# A nanobody against a Pseudomonas putida tail assembly chaperone

A helix surfaced with alanine and valine offers a binder few polar groups to recognize and only short side chains to grip. This site on a tail assembly chaperone from Pseudomonas putida posed that problem, with an acidic residue and a pair of methionines toward one end of the patch. The binder was a nanobody of 122 residues. Nothing described here was made or assayed, so every structure and every effect on binding is a computed prediction.

Target sequence: MRYFKEPETGQIFAYEDETEDSVILPQLVLLTQAEVDDLLSKKHRDEQMGREAVWVAAEMAVVADQLLMHEDGDDMAVTTPEAWKDYRKALRRWVEGAEFFPNQEHRPVRPV

Starting nanobody: EVQLQASGGGLVQAGGSLRLSCAASGSNVVLYRAAWYRQSPGKERELVAKSAFGKTYYADSVKGRFTISNDAAKNTVDLQMNSLKPEDTAVYYCNAIVIYGDDGKVRRADVWGQGTQVTVSS

Folding the sequences together gives this model.
């Protein structure tokens, strides 16, 4: 796999090694190995952060439903409103900059 | 747009088993409040099984025979159907709330799959 950068936009293109040079736009600049390593590291970090944001949003939806069930006296509600509110606070803080973020093993844990 | 794809239907003899699977398109998705419905010709769509908040619900007609389960690693919700009967013949639809990433933003959609035919012969 060879990685190239469009110098005006910064857009990254990836071509399999078997790709004919004639299909590669001539203005593209081949990345060095150090640049490739940095690119892939950043991509991995961004994917981790995006994964955590989607997970938090899903958990926030669960919290919102549980708090409404508690308010309504619905017997599908579990634990306590206070436990769900504490969990919601922890979820809000599960962002870039938080200790151990984005390590999934350190995600806030649903109240039991 | 995010889509749900239901699969695993087919023709089976009474007493047999099938496993239906419902998968969201795309990467970085989470399914929540997943459910399976079914519809026979000339009838209204009915809830078969629902999974939400660690609880499951089953229609009385399928209790003890069907099991709904989630696979977070595959982002699927499955319906294991055992001891199938001719009256289980229907198109089965999955429905879920899908939380997904789109252009650096988190989005939410209530999504229906197109359905998969289950036919149980006597």
């Amino acid at each position: 796999m060879r990685y190239f950068k469009e110098p005006e936009t910064g857009q990254i293109f990836a071509y399999e090694d078997e790709t004919e040079d004639s299909v590669i736009l001539p203005q593209l600049v081949l990345l060095t190995q150090a640049e490739v390593d940095d690119l892939l590291s950043k991509k991995h970090r961004d994917e981790q952060m995006g994964r955590e944001a989607v997970w938090v949003a899903a958990e926030m939806a669960v919290v919102a439903d549980q708090l409404l069930m508690h308010e309504d006296g619905d017997d599908m509600a579990v634990t306590t409103p206070e436990a769900w509110k504490d969990y919601r606070k922890a979820l809000r803080r599960w962002v870039e900059g938080a200790e151990f973020f984005p390590n999934q093993e350190h995600r806030p844990v649903r109240p039991v | 747009e995010v889509q749900l794809q239901a699969s695993g239907g087919g023709l089976v003899q009474a007493g047999g088993s099938l496993r239906l699977s419902c998968a969201a398109s795309g990467s970085n998705v989470v399914l929540y409040r997943a459910a399976w419905y079914r519809q026979s010709p000339g009838k209204e769509r009915e809830l078969v099984a629902k999974s939400a908040f660690g609880k499951t619900y089953y229609a009385d007609s399928v209790k003890g025979r069907f099991t709904i389960s989630n696979d977070a690693a595959k982002n699927t919700v499955d319906l294991q159907m055992n001891s199938l009967k001719p009256e289980d013949t229907a198109v089965y639809y999955c429905n879920a709330i899908v939380i997904y990433g789109d252009d650096g933003k988190v989005r939410r959609a209530d999504v229906w799959g197109q359905g998969t035919q289950v036919t149980v012969s006597s």

Residues are numbered sequentially along each chain, not by an antibody convention.

In the starting model, CDR1 followed the target helix. Its N28 hydrogen-bonded to the backbone of target G50, V30 lay against target V54 and A58, and Y32 and R33 both engaged target D65. From CDR2, F53 covered target V62, D65 and M69, while K55 reached the loop bearing target M76. From CDR3, I99 and V106 rested on the stretch from target A53 to A58.

Each variant was built on the best design so far, called the current lead, and compared with it. Substitutions always refer to the nanobody.

## The three loops and their contacts

The variant carrying F53M and K55Y, both in CDR2, had about the same predicted affinity as the starting design. M53 kept the contacts with target D65 and M69 but lost V62. Y55 still lay against target M76, without the lysine's hydrogen bonds to the backbone of D75 and M76. Those bonds therefore seemed dispensable in this combination, and the starting design remained the current lead.

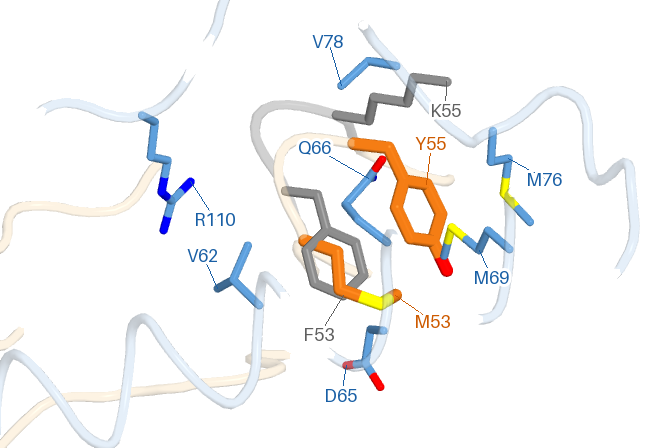
F53M and K55Y near target V62, D65, M69 and M76, with old side chains in gray, new ones in orange and target residues in blue. Throughout, dashed lines are the polar contacts of just the one model drawn; a bond that most other predictions lack is treated as absent in the text.

In the event of R33L in CDR1 together with V106Y in CDR3, affinity was expected to decrease. Leucine could not reproduce the salt bridge from R33 to target D65, and tyrosine added a bulky ring where valine had fitted against target A53 and V54. The complex could not be modelled reliably, so either explanation was only an inference.

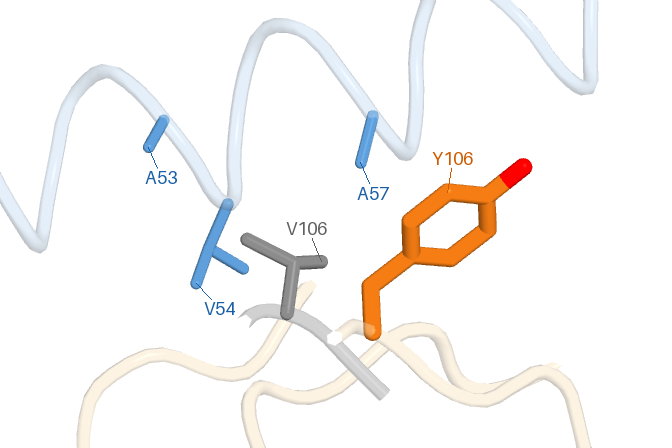
V106Y beside target A53, V54 and A57.

When V106Y was instead combined with V29E in CDR1, predicted binding went down sharply. Nanobody V29 had only grazed target V54, but glutamate brought a charge close to that nonpolar surface. Again no dependable binding arrangement emerged. The recurrence of V106Y cast suspicion on the tyrosine, although it was never examined alone.

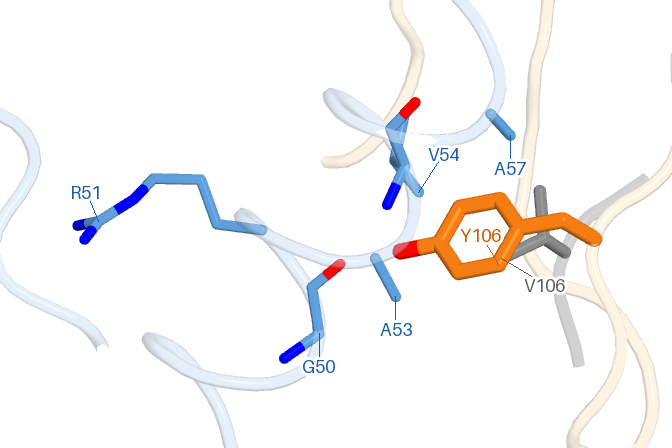
V106Y near target G50, A53, V54 and A57, with the variant laid onto the earlier design's pose.

N28G in CDR1 and G101H in CDR3 were evaluated together, and the prediction was strongly unfavorable. Glycine removed the side chain that had bonded to target G50 and leaned on V54. Histidine introduced a ring where nanobody G101 had just brushed the same valine. Lost contact and crowding were both plausible, but the variant's placement was too uncertain to tell them apart.

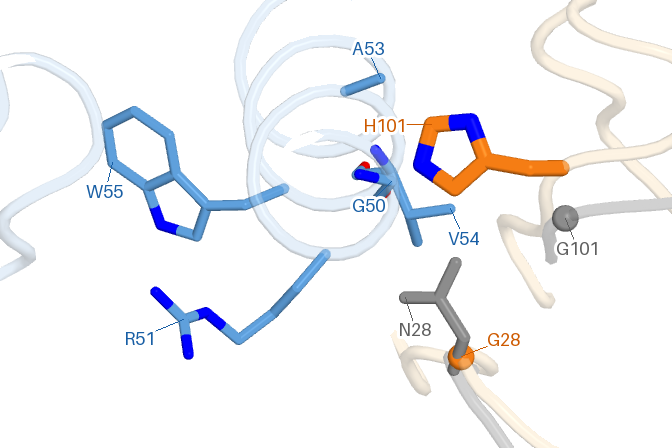
N28G and G101H near target G50, R51, V54 and W55, with the variant laid onto the earlier design's pose.

With K55G in CDR2 and Y100L in CDR3, the nanobody underperformed the current lead in modelled binding. Its position on the target was uncertain. Y100 had made only marginal contact with target V54, whereas K55 had both bonded to the target loop and rested on M76. Since tyrosine had been tolerated at position 55, some covering of that methionine may have mattered more than the hydrogen bonds.

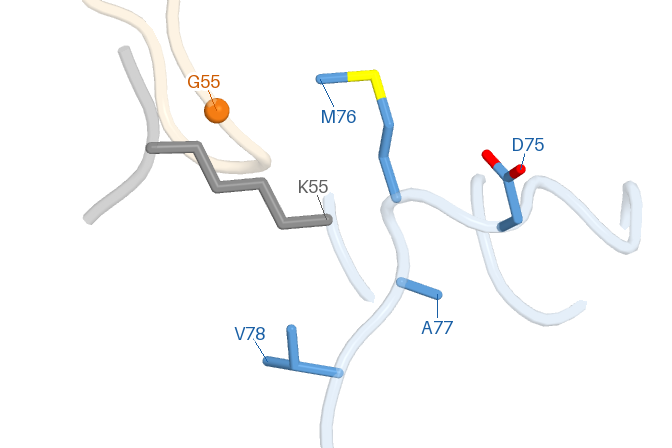
K55G beside target D75, M76, A77 and V78.

The variant with Y32K in CDR1 and K55N in CDR2 had a far lower predicted affinity, and no trustworthy structure. Lysine might in principle have paired with target D65, but it gave up the ring that covered target A61 and V62. The shorter asparagine may also have fallen short of target M76.

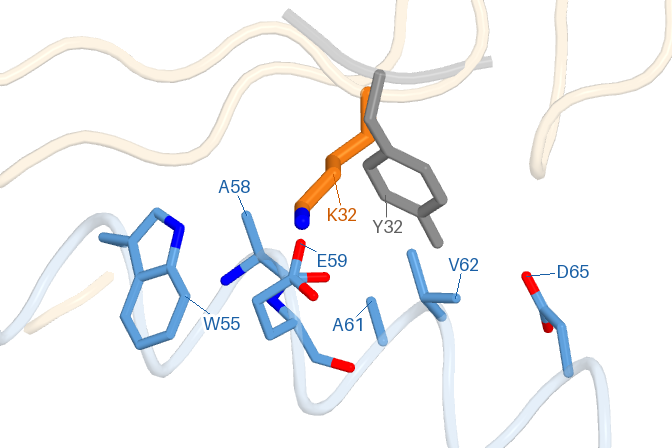
Y32K near target A58, A61, V62 and D65, with the variant laid onto the earlier design's pose.

With the CDR1 pair N28I and R33G, affinity was expected to fall. Isoleucine could not make the side-chain hydrogen bond to target G50, and glycine could not form the salt bridge to target D65. No reliable pose was found, so the two losses could not be weighed separately. The starting design was still the current lead.

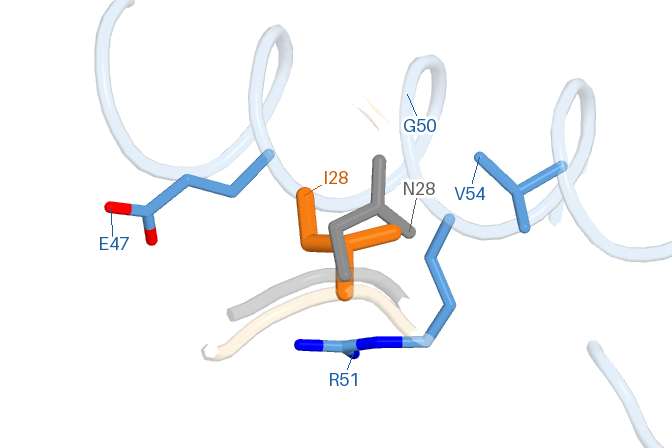
N28I beside target E47, G50, R51 and V54.

## CDR1 along the helix

When V30I and Y32F were applied, predicted binding went up. The longer isoleucine retained target V54 and A58 and also reached W55. Phenylalanine kept a ring over target A61 and V62 while giving up the hydrogen bond to D65, and nanobody Y57 gained contact with target M76. Fuller nonpolar coverage probably accounted for the gain, though neither substitution could be credited alone. Both were carried forward in the new lead.

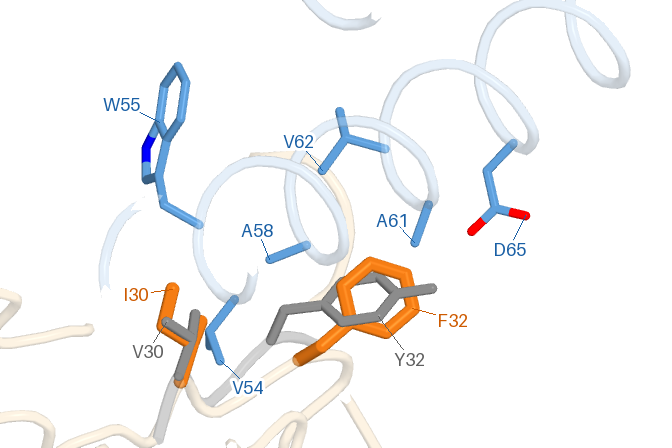
V30I and Y32F against target V54, W55, A58, A61, V62 and D65.

N28D and F32I were assessed together, and the computed effect was strongly unfavorable, with no well-defined complex. Unlike asparagine, aspartate cannot donate a side-chain hydrogen bond, and it placed a charge near target G50 and V54. Isoleucine was nonpolar but lacked the flat ring that had spanned target A61 and V62. Shape may thus have mattered as well as hydrophobicity.

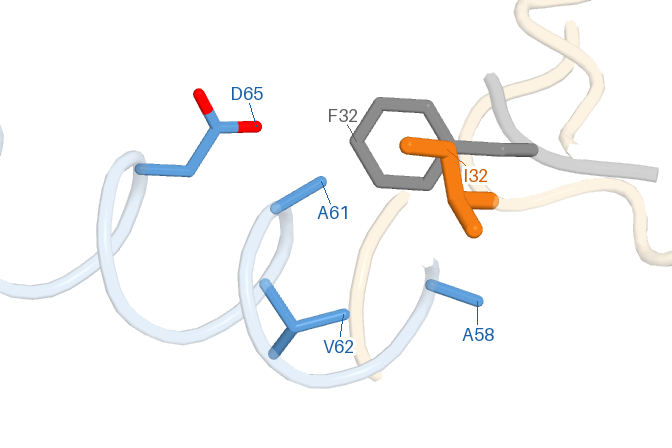
F32I beside target A58, A61, V62 and D65.

## CDR2 and its surroundings

With G54P alone, the nanobody was predicted to outperform the current lead. Glycine had made no lasting contact, whereas proline lay against target M76 and V78. The neighboring nanobody F53 left target D65 and M69 for Q66, V78 and W84, keeping V62, and nanobody Y57 lost target M76. Proline restricts the backbone, so it may have held the loop in a shape that seated the adjacent ring better. This variant became the current lead.

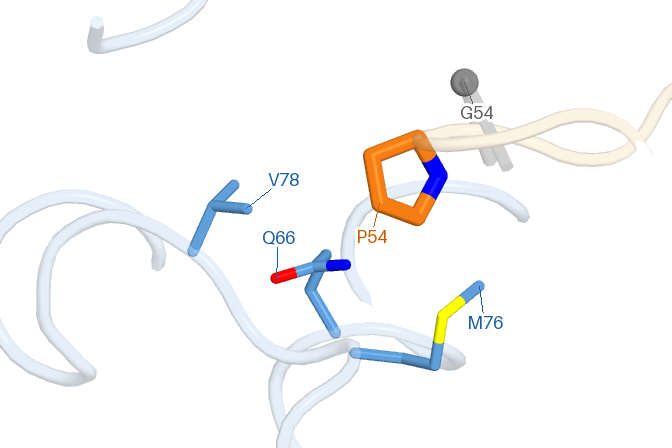
G54P near target Q66, M76 and V78.

The variant with P54W and, in CDR3, Y100M had a much lower predicted affinity. Tryptophan spread across target V62, D65, Q66, M69, V78 and W84, but nanobody F53 lost Q66, V78 and W84. M100, like the tyrosine, merely skimmed target V54. The indole apparently displaced its neighbor while sacrificing the rigidity of proline, although Y100M may also have contributed. A broader footprint for one residue did not guarantee a better design.

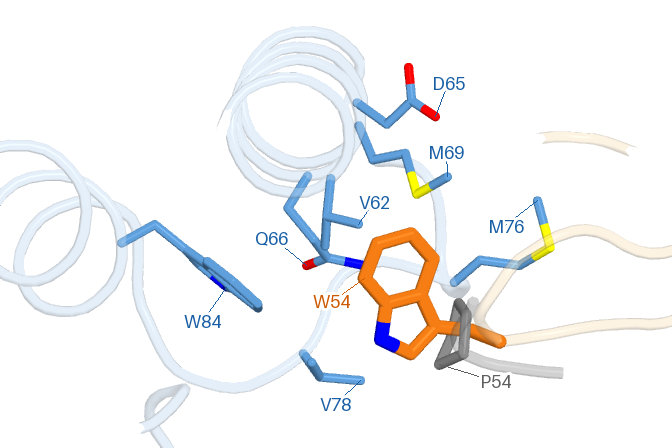
P54W among target V62, D65, Q66, M69, M76, V78 and W84.

With F53Y in CDR2 and I99F in CDR3, affinity was expected to increase. Y53 kept target V62 and W84 and exchanged Q66 and V78 for R110, a polar neighbor plausibly suited to a hydroxyl-bearing ring. F99 extended the contact with target A57 and A58 to A61, as a flat ring can over small side chains. Nanobody P54 lost target M76 but retained V78. The shares of the two substitutions were unknown, and both entered the new lead.

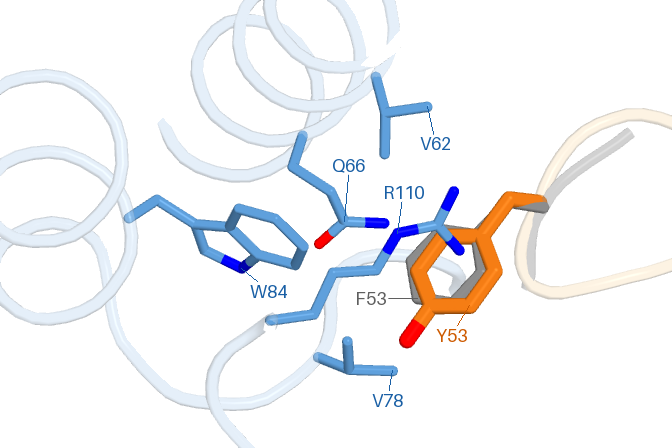
F53Y among target V62, Q66, V78, W84 and R110.

When P54E and F99Y were applied, modelled binding went down. Glutamate did not maintain the proline's contact with target V78, and nanobody Y53 lost target W84. Y99 covered the same target alanines as phenylalanine. The visible damage thus lay in CDR2, though a cost for the added hydroxyl could not be excluded.

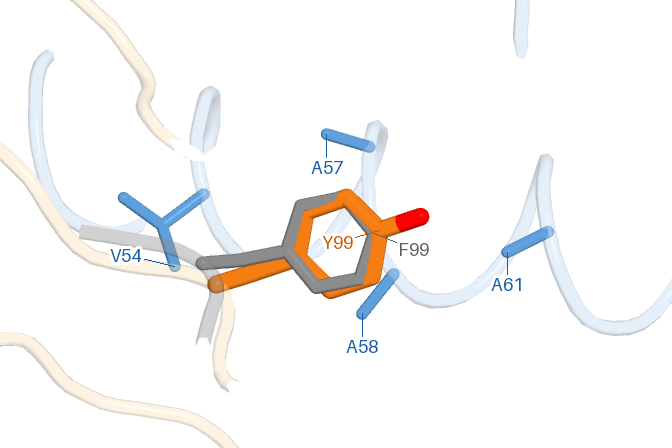
F99Y beside target V54, A57, A58 and A61.

Y57K in CDR2 was evaluated alone, and the prediction was neutral. Neither side chain touched the target consistently, which probably explained why a new charge made so little difference. The current lead kept its tyrosine.

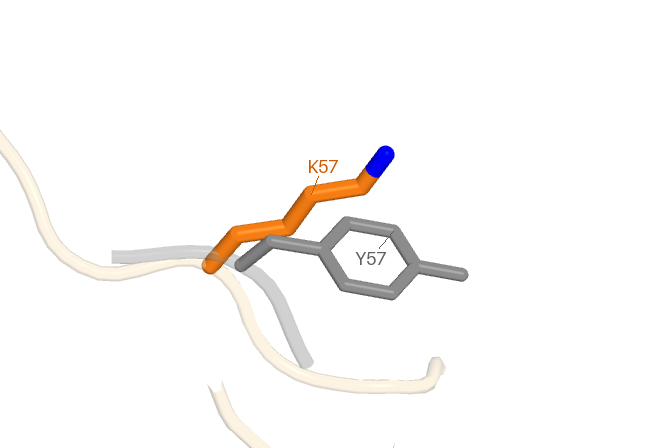
Y57K, with no target residue close enough to be drawn.

With P54N in place, the nanobody fell behind the current lead in predicted binding. Asparagine lost target V78 and found no steady replacement, and a new contact between nanobody Y53 and target Q66 did not compensate. This single substitution confirmed the computed preference for proline, whether owed to its nonpolar ring, its rigidity or both.

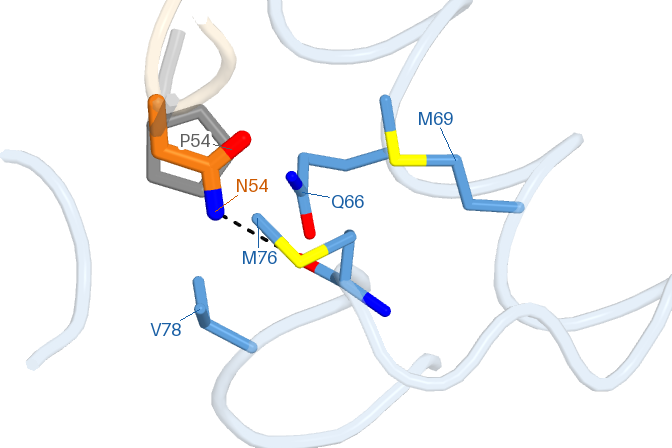
P54N near target Q66, M69, M76 and V78.

## CDR3 beside the helix

The variant with Y100R and V106G had a far lower predicted affinity and could not be placed with confidence. Glycine removed the side chain that had met target A53 and V54, while arginine brought a charge to a position at the fringe of V54. Together with the V106Y variants, this suggested that position 106 suited a compact nonpolar residue, although each had carried a second substitution.

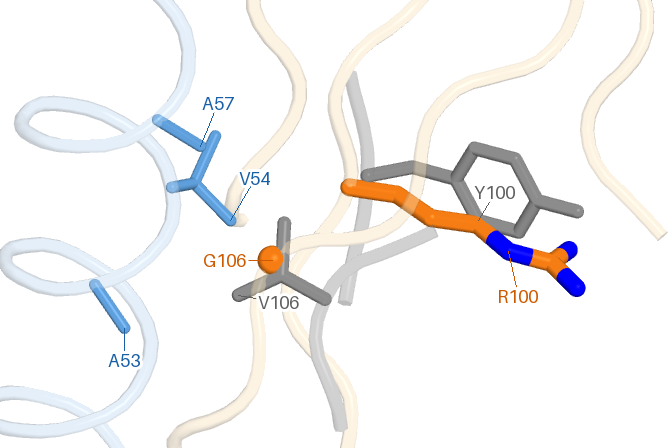
V106G and Y100R near target A53, V54 and A57.

## The assembled interface

The best design combined V30I, Y32F, F53Y, G54P and I99F. Its predicted binding was far better than that of the starting nanobody, and its interface was modelled with confidence.

Final nanobody: EVQLQASGGGLVQAGGSLRLSCAASGSNVILFRAAWYRQSPGKERELVAKSAYPKTYYADSVKGRFTISNDAAKNTVDLQMNSLKPEDTAVYYCNAIVFYGDDGKVRRADVWGQGTQVTVSS

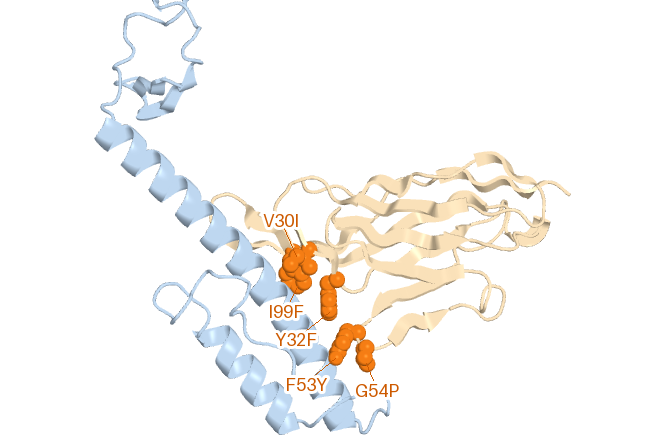
The whole final complex, with the target in pale blue, the nanobody in pale orange and side chains that differ from the start as orange spheres.

The predictions favored close nonpolar coverage of the target helix. Nanobody I30 lay over target V54, W55 and A58, and V106 met A53 and V54. Aromatic rings at positions 32 and 99 covered the target from A57 to V62. In CDR2, they favored a tyrosine at position 53 against target V62, W84 and R110, followed by a proline against V78, which had the clearest support from single substitutions. Position 55 seemed to need a side chain long enough to reach target M76, while position 57 accepted either tyrosine or lysine.

The predictions also favored keeping two polar anchors, nanobody N28 at the backbone of target G50 and R33 at target D65, though these were only ever changed in paired substitutions. With the same caution, they argued against removing the ring at position 32, greatly enlarging or shrinking V106, and introducing charge beside target V54. At nanobody position 54, they disfavored giving up proline for a bulky, polar or acidic residue.